# Editing a nanobody against a VRR-NUC domain-containing protein

The surface this nanobody covers lies toward the C-terminal end of its target, a VRR-NUC domain-containing protein. It comprises a short strand, parts of two helices and the adjoining loops, and it mixes exposed hydrophobic side chains with lysines and glutamates.

Target sequence: MRTEKDIENYLKKKTKGLCLKFTSPGTIGVPDRIVVMNTGTFFVEVKAPGKKPRPSQVAMHKKIKEAGQHVWVVDSYESVDMALKEMENWV

Starting nanobody: QLQLVESGGGLVQAGGSMRLSCAASRNIIDDTVGWHRQAPGKQRELVAKIYDKYTRYADSVKGRFTISRDNTKNTVYLQMNSLKVEDTAVYYCAATDEYGFWAYWGQGTQVTVSS

Predicted starting complex, target first:
């Protein structure tokens, strides 16, 4: 069974660009990773398999989307691959 | 579950205008909704998307297409002006799930622009 750490490590390994830890002191619920690629900058929340974002994370994801940015929630190697593919083809 | 139904497609002359509608089966105020298109022999591409009042457009349609929504009718629109032959495609309405992926898709509506 893959852990959240396994999935995060997979994201870091498969990213064709920068996969940086994202923190914001004094702000709760920010996504775990910021991904910087030639197509743009993206936010990724990493969860253990089958786990959903907590309410504070959902609230922060809405604020990020209201600012015109996108957040993926990934909980598997497959969802990491899907998110990265969408990022590579992002308009 | 979310179901999306597109309407408004058809035949139009180059330079003309057309408005597409996407009716949702539930409130979509918290969903990102986008119009995608697929021309023959090409990959499906995102054309425009909206979340709340924030909109984004592909460079190929910027200034010509406008995405909007009416939350009281659970409907998203694509106003297409100054249409070109290269805008000919099947247009799909799609919405994201809670994981941010385009998970819900309509059946598509054909738009044909003749010269």
């Amino acid at each position: 069974m893959r852990t959240e750490k396994d999935i995060e490590n997979y994201l870091k390994k498969k990213t064709k660009g920068l996969c940086l830890k994202f923190t914001s002191p004094g702000t709760i619920g920010v996504p775990d990773r910021i991904v910087v690629m030639n197509t743009g900058t993206f936010f990724v929340e990493v969860k253990a398999p089958g786990k959903k974002p907590r309410p504070s994370q959902v609230a922060m994801h809405k604020k990020i989307k209201e600012a015109g940015q996108h957040v993926w929630v990934v909980d598997s190697y497959e969802s990491v691959d899907m998110a990265l593919k969408e990022m590579e083809n992002w308009v | 579950q979310l179901q999306l139904v597109e309407s408004g497609g058809g035949l139009v002359q180059a330079g003309g205008s057309m408005r597409l509608s996407c009716a949702a089966s539930r409130n979509i105020i918290d969903d990102t909704v986008g119009w995608h298109r697929q021309a023959p022999g090409k990959q499906r591409e995102l054309v425009a998307k909206i979340y709340d009042k924030y909109t984004r457009y592909a460079d190929s349609v910027k200034g010509r297409f406008t995405i909007s929504r009416d939350n009281t009718k659970n409907t998203v629109y694509l106003q297409m002006n100054s249409l070109k032959v290269e805008d000919t495609a099947v247009y799909y309405c799609a919405a994201t799930d809670e994981y941010g992926f385009w998970a819900y898709w309509g059946q598509g509506t054909q738009v044909t622009v003749s010269s």

Residues are numbered sequentially along each chain, not by an antibody scheme. At the start, the binder's CDR3 runs along target Val73 and reaches the helix bearing Met82, while CDR2 meets target Lys65 through Gly68, as well as Trp90. All structures and outcomes here are computed, and none is measured. Each variant is made from, and compared with, the best design so far, called the incumbent.

## Asp31Asn and Tyr99Asn

Where Asp31Asn and Tyr99Asn are made, predicted affinity climbs. Binder position 31, in CDR1, has no steady target contact before or after. In CDR3, Asn99 packs against target Val73 and forms a backbone-to-backbone hydrogen bond with it, just as the tyrosine does. The contacts do not explain the gain, and neither edit can be credited alone. Both are carried forward.

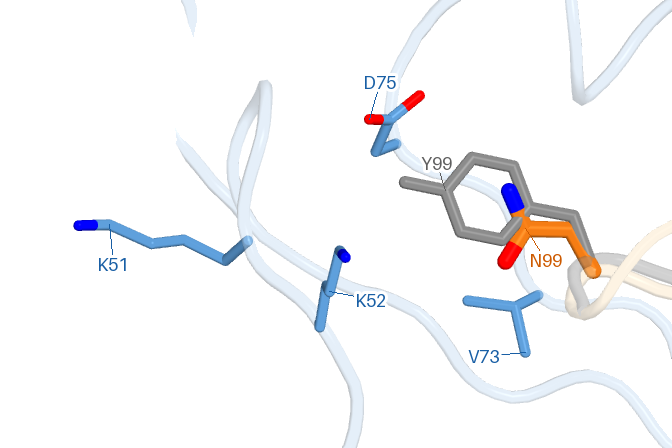
Tyr99Asn, with the old side chain gray, the new one orange, and target residues including Lys52 and Val73 blue. Here and below, any dashes link polar atoms that lie close in one sampled model; the description keeps to bonds found in a majority of the models.

## Phe101Asp

The model says Phe101Asp greatly weakens the interface. The binder's Phe101, in CDR3, rests on target Trp72, Ser79, Met82 and Ala83, whereas the aspartate variant cannot be placed reliably. This largely nonpolar patch probably cannot repay the cost of stripping water from a carboxylate. The incumbent stays.

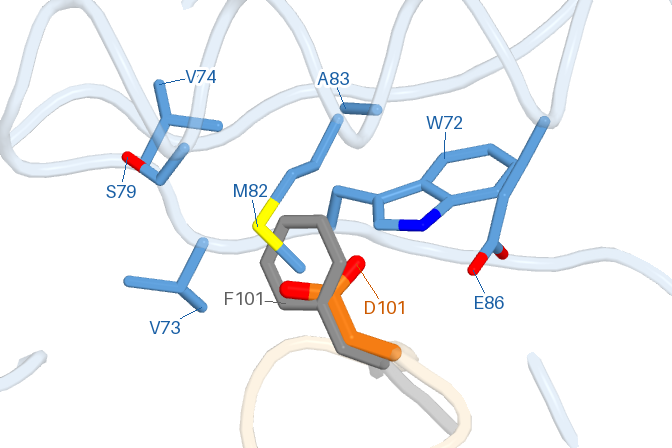
Phe101Asp laid onto the incumbent's pose, near target Trp72, Met82 and Ala83.

## Phe101Leu

If Phe101Leu is tested, it is predicted to come out far ahead of the incumbent. Leucine keeps the ring's partners and adds target Glu86. Elsewhere, binder Lys49 gains packing and a hydrogen bond with target Val91, and binder Asn99 adds a hydrogen bond to the target's Val73 backbone. The smaller hydrophobic side chain may let this version of the binder settle more closely. Leu101 is carried forward.

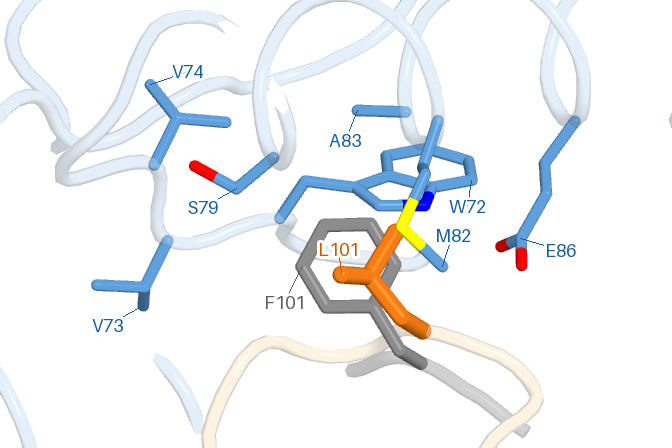
Phe101Leu among target Trp72, Ser79, Met82, Ala83 and Glu86.

## Arg56Gly and Trp102Phe

The Arg56Gly and Trp102Phe variant is expected to bind more strongly than the incumbent. Binder position 56, in CDR2, only grazes the target either way. In CDR3, Phe102 preserves the tryptophan's packing against target Glu86 and Trp90, and its backbone still bonds to Glu86. Binder Thr96 now meets target His70, while Asn99 loses its added bond and Leu101 leaves target Ser79. The smaller ring seems sufficient, but the source of the gain is unclear. Both edits join the incumbent.

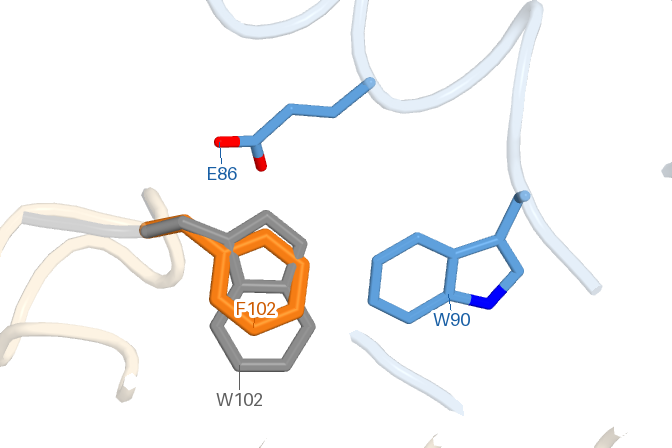
Trp102Phe beside target Glu86 and Trp90.

## Tyr57Asn and Thr96Arg

The Tyr57Asn and Thr96Arg variant, set against the incumbent, is a far weaker predicted binder. Binder position 57, in CDR2, still just brushes target Val91. In CDR3, Arg96 keeps the packing against target His70, adding a hydrogen bond to it and a salt bridge to target Glu86, while binder Lys49 loses its packing with target Val91. Fitting in a long, charged side chain may cost more than the new bonds return, though either edit could be responsible. Neither is kept.

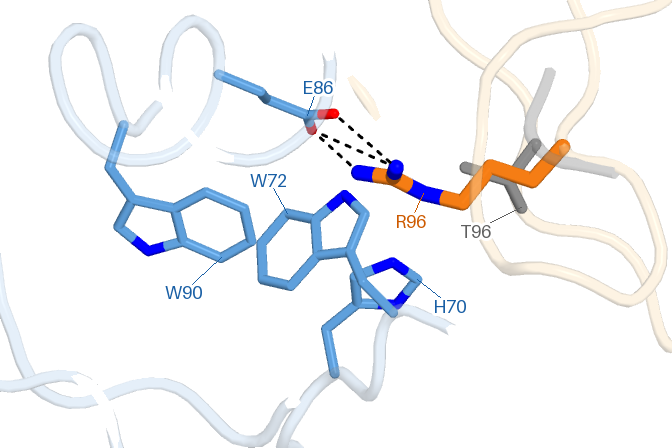
Thr96Arg near target His70, Trp72, Glu86 and Trp90.

## Leu101Phe

Where Leu101Phe is made, modelled affinity is preserved. The ring covers target Trp72, Met82 and Ala83, as leucine does, and adds Ser79. Binder Asp30 gains a salt bridge to target Lys62, while binder Thr96 leaves target His70. Leucine's earlier advantage thus appears to depend on context, since binder positions 56 and 102 now differ. Leu101 stays.

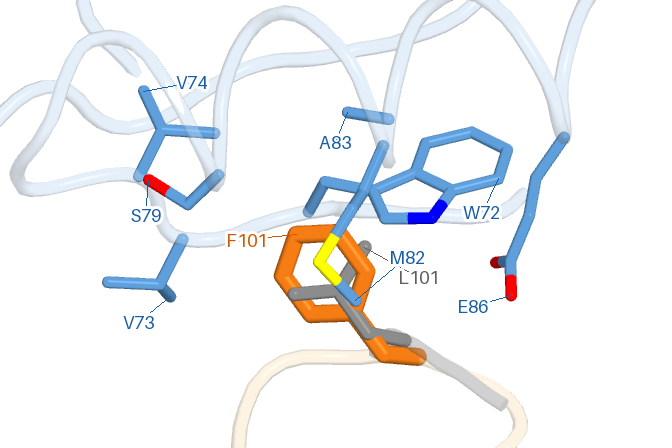
Leu101Phe against target Trp72, Ser79, Met82 and Ala83.

## Tyr57Phe

According to the model, Tyr57Phe leaves the interface intact. Either ring makes only glancing contact with target Val91, so the tyrosine hydroxyl probably contributes little. The incumbent is unchanged.

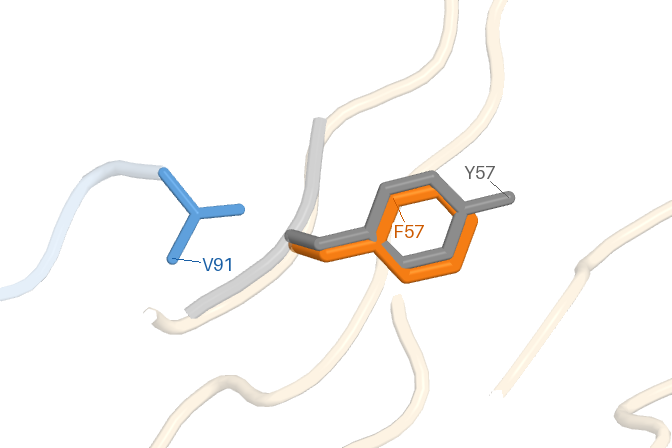
Tyr57Phe near target Val91.

## Gly56Ile and Asn99Val

If Gly56Ile and Asn99Val are tested together, they are expected to fall far behind the incumbent. Binder Gly56 skims target Val91 and binder Asn99 pairs with the target's Val73 backbone, but the variant has no dependable pose to compare. Both new side chains branch close to the backbone and might restrict loop shape, although their effects cannot be separated. Both are dropped.

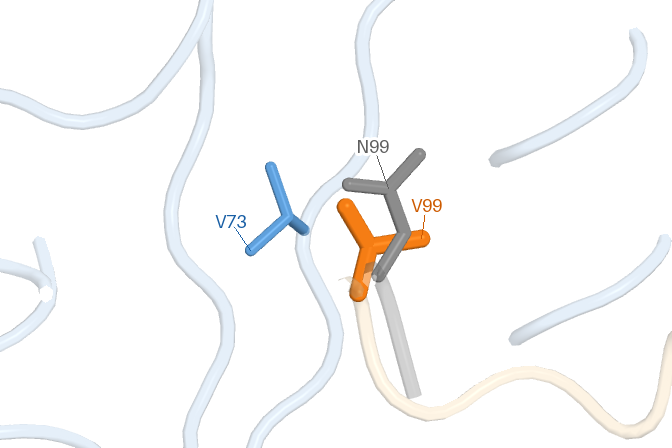
Asn99Val laid onto the incumbent's pose, beside target Val73.

## Tyr54Asn and Glu98Trp

The Tyr54Asn and Glu98Trp variant is predicted to bind on par with the incumbent. In CDR2, Asn54 gives up packing against target Glu66 and Ala67 but bonds to the backbone of Lys65 as well as Glu66. In CDR3, Trp98 trades a salt bridge with target Lys52 for packing against Lys52, Pro53 and Val73. These exchanges may roughly balance, and neither edit is adopted.

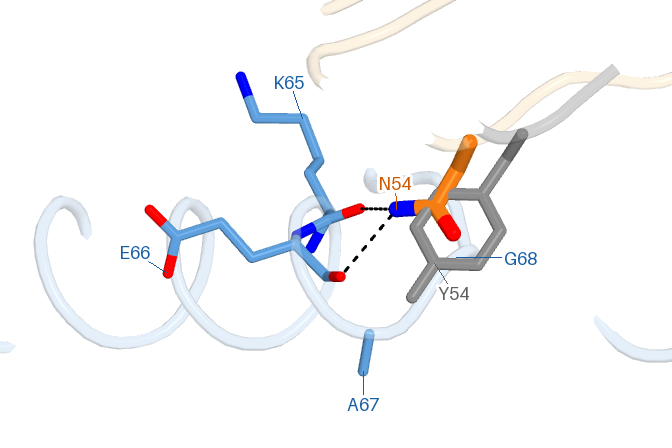
Tyr54Asn beside target Lys65 through Gly68.

## Tyr51Gln and Asn99Tyr

Set against the incumbent, the Tyr51Gln and Asn99Tyr variant is computed to be a much weaker binder. In the incumbent, Tyr51 of CDR2 lies against target Lys65, and Asn99 against target Val73; the variant's placement is uncertain. Because the starting design accommodates Tyr99, suspicion falls on losing the ring at 51, but that edit is not isolated. The incumbent stands.

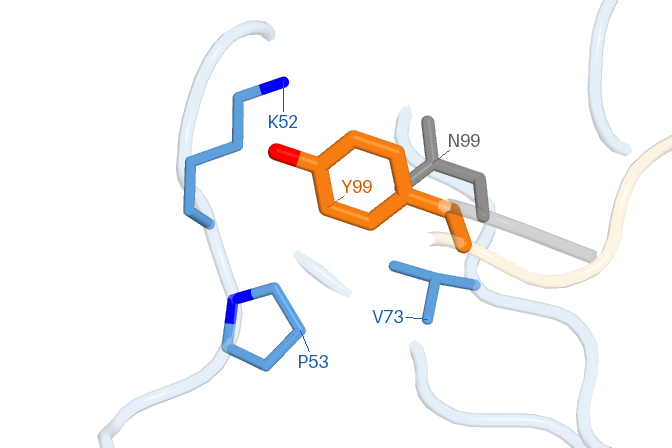
Asn99Tyr laid onto the incumbent's pose, near target Lys52, Pro53 and Val73.

## Lys49Arg and Tyr57Arg

Where Lys49Arg and Tyr57Arg are made, predicted affinity holds steady. In CDR2, Arg49 reproduces the lysine's packing against target Trp90 and Val91 and its hydrogen bond to the Val91 backbone. Either long, positive side chain plausibly suits the target's C-terminus. Binder position 57 remains peripheral, and neither edit is retained.

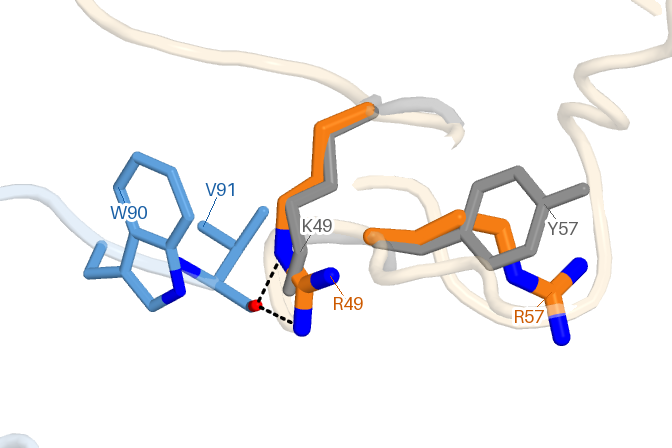
Lys49Arg and Tyr57Arg near target Trp90 and Val91.

## Tyr51Gln and Phe102Trp

The model says Tyr51Gln with Phe102Trp severely weakens the interface. The binder shifts, neither edited residue keeps a steady contact, and the salt bridge from binder Glu98 to target Lys52 disappears. Earlier incumbents accommodate Trp102, which again suggests, without proving, that Tyr51's packing against target Lys65 matters. Both edits are discarded.

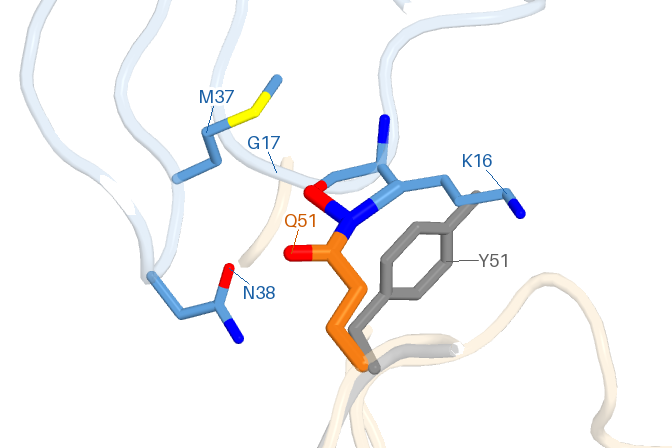
Tyr51Gln, with the old binder laid onto the new pose, near target Lys16, Gly17, Met37 and Asn38.

## Tyr54His and Gly100Glu

If Tyr54His and Gly100Glu are tested, the prediction is a tie with the incumbent. Binder His54 stops packing against target Glu66 but bonds to its backbone and that of Gly68. In CDR3, Glu100 gains a salt bridge to target Lys65 and packs against Lys65, His70 and Val71; its backbone keeps glycine's bond to His70 but loses the one to Trp72. Gains may offset losses, and the incumbent stays.

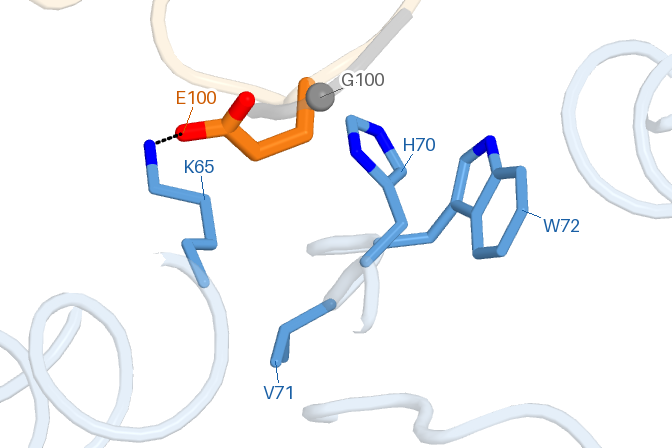
Gly100Glu among target Lys65, His70, Val71 and Trp72.

## Gly100Tyr and Phe102His

The Gly100Tyr and Phe102His variant is expected to bind far more weakly than the incumbent. No trustworthy pose emerges, so any explanation is tentative. Tyrosine may crowd the place where the binder's backbone bonds to target His70 and Trp72, or the more polar histidine may be a poor substitute against target Trp90. Neither edit is kept.

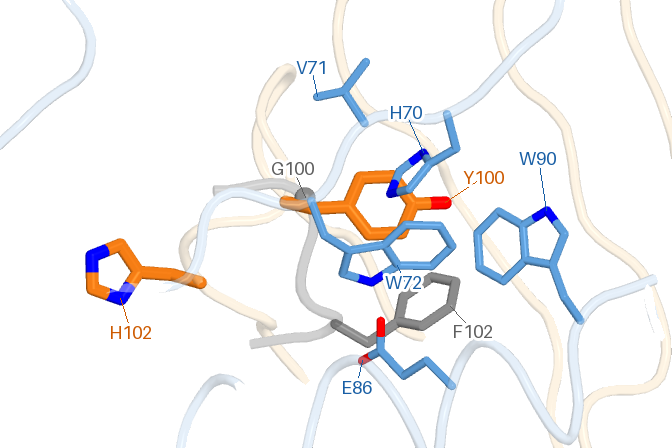
Gly100Tyr and Phe102His laid onto the incumbent's pose, near target His70, Trp72, Glu86 and Trp90.

## Tyr54Asn and Leu101Phe

The Tyr54Asn and Leu101Phe variant, set against the incumbent, is an equivalent binder in the model. Binder Asn54 again exchanges some packing for hydrogen bonding to the target backbone, and Phe101 extends to target Ser79, while Phe102 stops packing against target Glu86. Both edited positions appear to allow alternatives. The incumbent is unchanged.

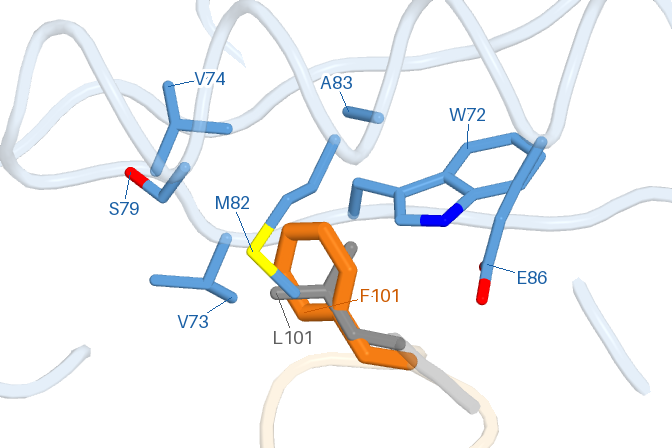
Leu101Phe near target Trp72, Ser79, Met82 and Glu86.

## Asp52Lys

Where Asp52Lys is made, computed affinity stays about the same. The binder's Asp52, in CDR2, has no steady partner, whereas lysine packs against target Glu66 and forms a salt bridge with it. Surface charge pairs often yield little because water already solvates both partners well, which may apply here. The edit is not adopted.

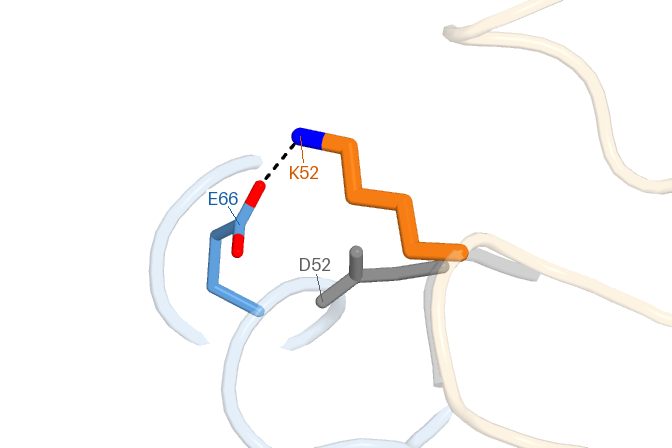
Asp52Lys beside target Glu66.

## Tyr51Asp and Tyr54Leu

In the model, Tyr51Asp with Tyr54Leu weakens the interface. Binder Asp51 scarcely reaches target Lys65, despite their opposite charges. Binder Leu54 retains packing against target Gly68 alone and loses the hydrogen bond to the Glu66 backbone. Thinner coverage of this helix end probably explains the decline, with each edit's share unknown. Both tyrosines stay.

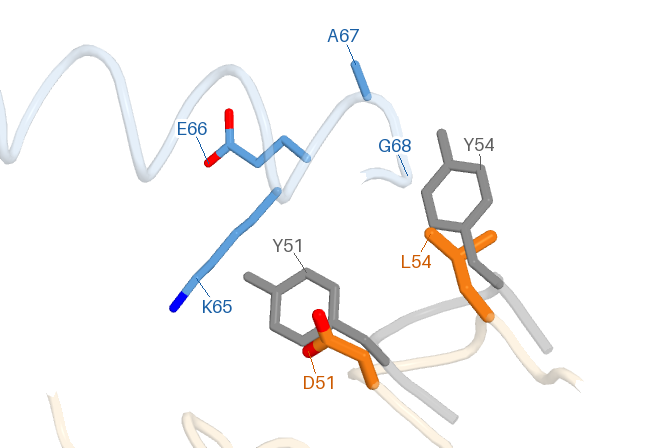
Tyr51Asp and Tyr54Leu beside target Lys65 through Gly68.

## Tyr54Asn

If Tyr54Asn is tested alone, it is expected to come out level with the incumbent. Asparagine loses the ring's packing against target Glu66 and Ala67, still touches Gly68, and bonds to the backbones of Lys65 and Glu66. Helix ends often expose backbone groups, which may be why a small amide serves. The edit is not carried forward.

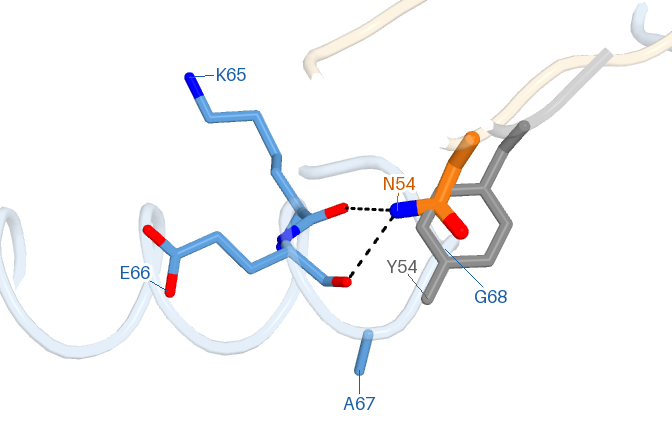
Tyr54Asn with target Lys65, Glu66, Ala67 and Gly68.

## Tyr54Thr

The Tyr54Thr variant is predicted to show binding on par with the incumbent. Threonine keeps the hydrogen bond to the target's Glu66 backbone and the packing against Gly68, but loses the ring's other contacts. Hydrogen bonding seems to matter more here than size. The incumbent remains.

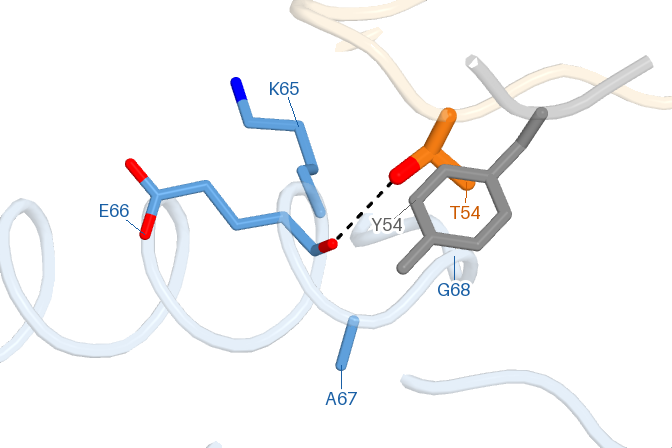
Tyr54Thr beside target Lys65 through Gly68.

## What this target wants from a binder

The best design overall carries Asp31Asn, Arg56Gly, Tyr99Asn, Phe101Leu and Trp102Phe. It is predicted to bind far better than the start, and its interface is modelled with confidence.

Final nanobody: QLQLVESGGGLVQAGGSMRLSCAASRNIIDNTVGWHRQAPGKQRELVAKIYDKYTGYADSVKGRFTISRDNTKNTVYLQMNSLKVEDTAVYYCAATDENGLFAYWGQGTQVTVSS

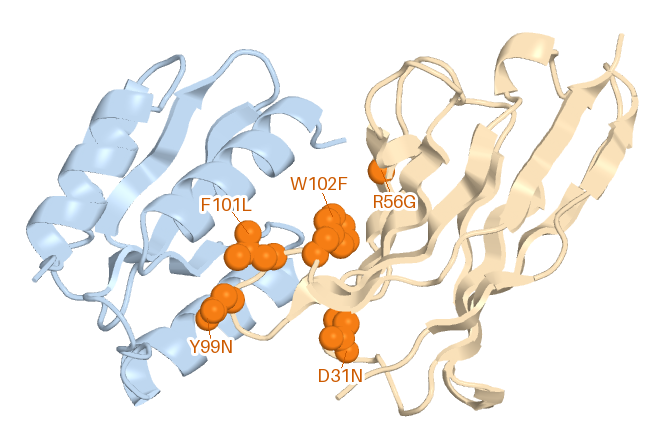
The final complex, with the target pale blue, the binder pale orange, and side chains that differ from the start as orange spheres.

The predictions favor a CDR3 whose backbone, at positions 99 and 100, bonds to target His70, Trp72 and Val73. Asparagine and glycine serve there, and Glu100 is tolerated alongside His54. Binder position 101 needs a hydrophobic side chain against target Trp72, Met82 and Ala83, with leucine matching or beating phenylalanine according to context. At 102, the favored design places phenylalanine against target Glu86 and Trp90.

In CDR2, the predictions favor lysine or arginine at 49 for the target's C-terminus, tyrosine at 51 against target Lys65, and a hydrogen-bonding side chain at 54 for the target's Glu66 backbone. Added salt bridges bring no evident advantage.

The clearest thing to avoid is aspartate at binder position 101. Paired edits also caution, less certainly, against replacing Tyr51 and against combining Asn57 with Arg96, Ile56 with Val99, or Tyr100 with His102.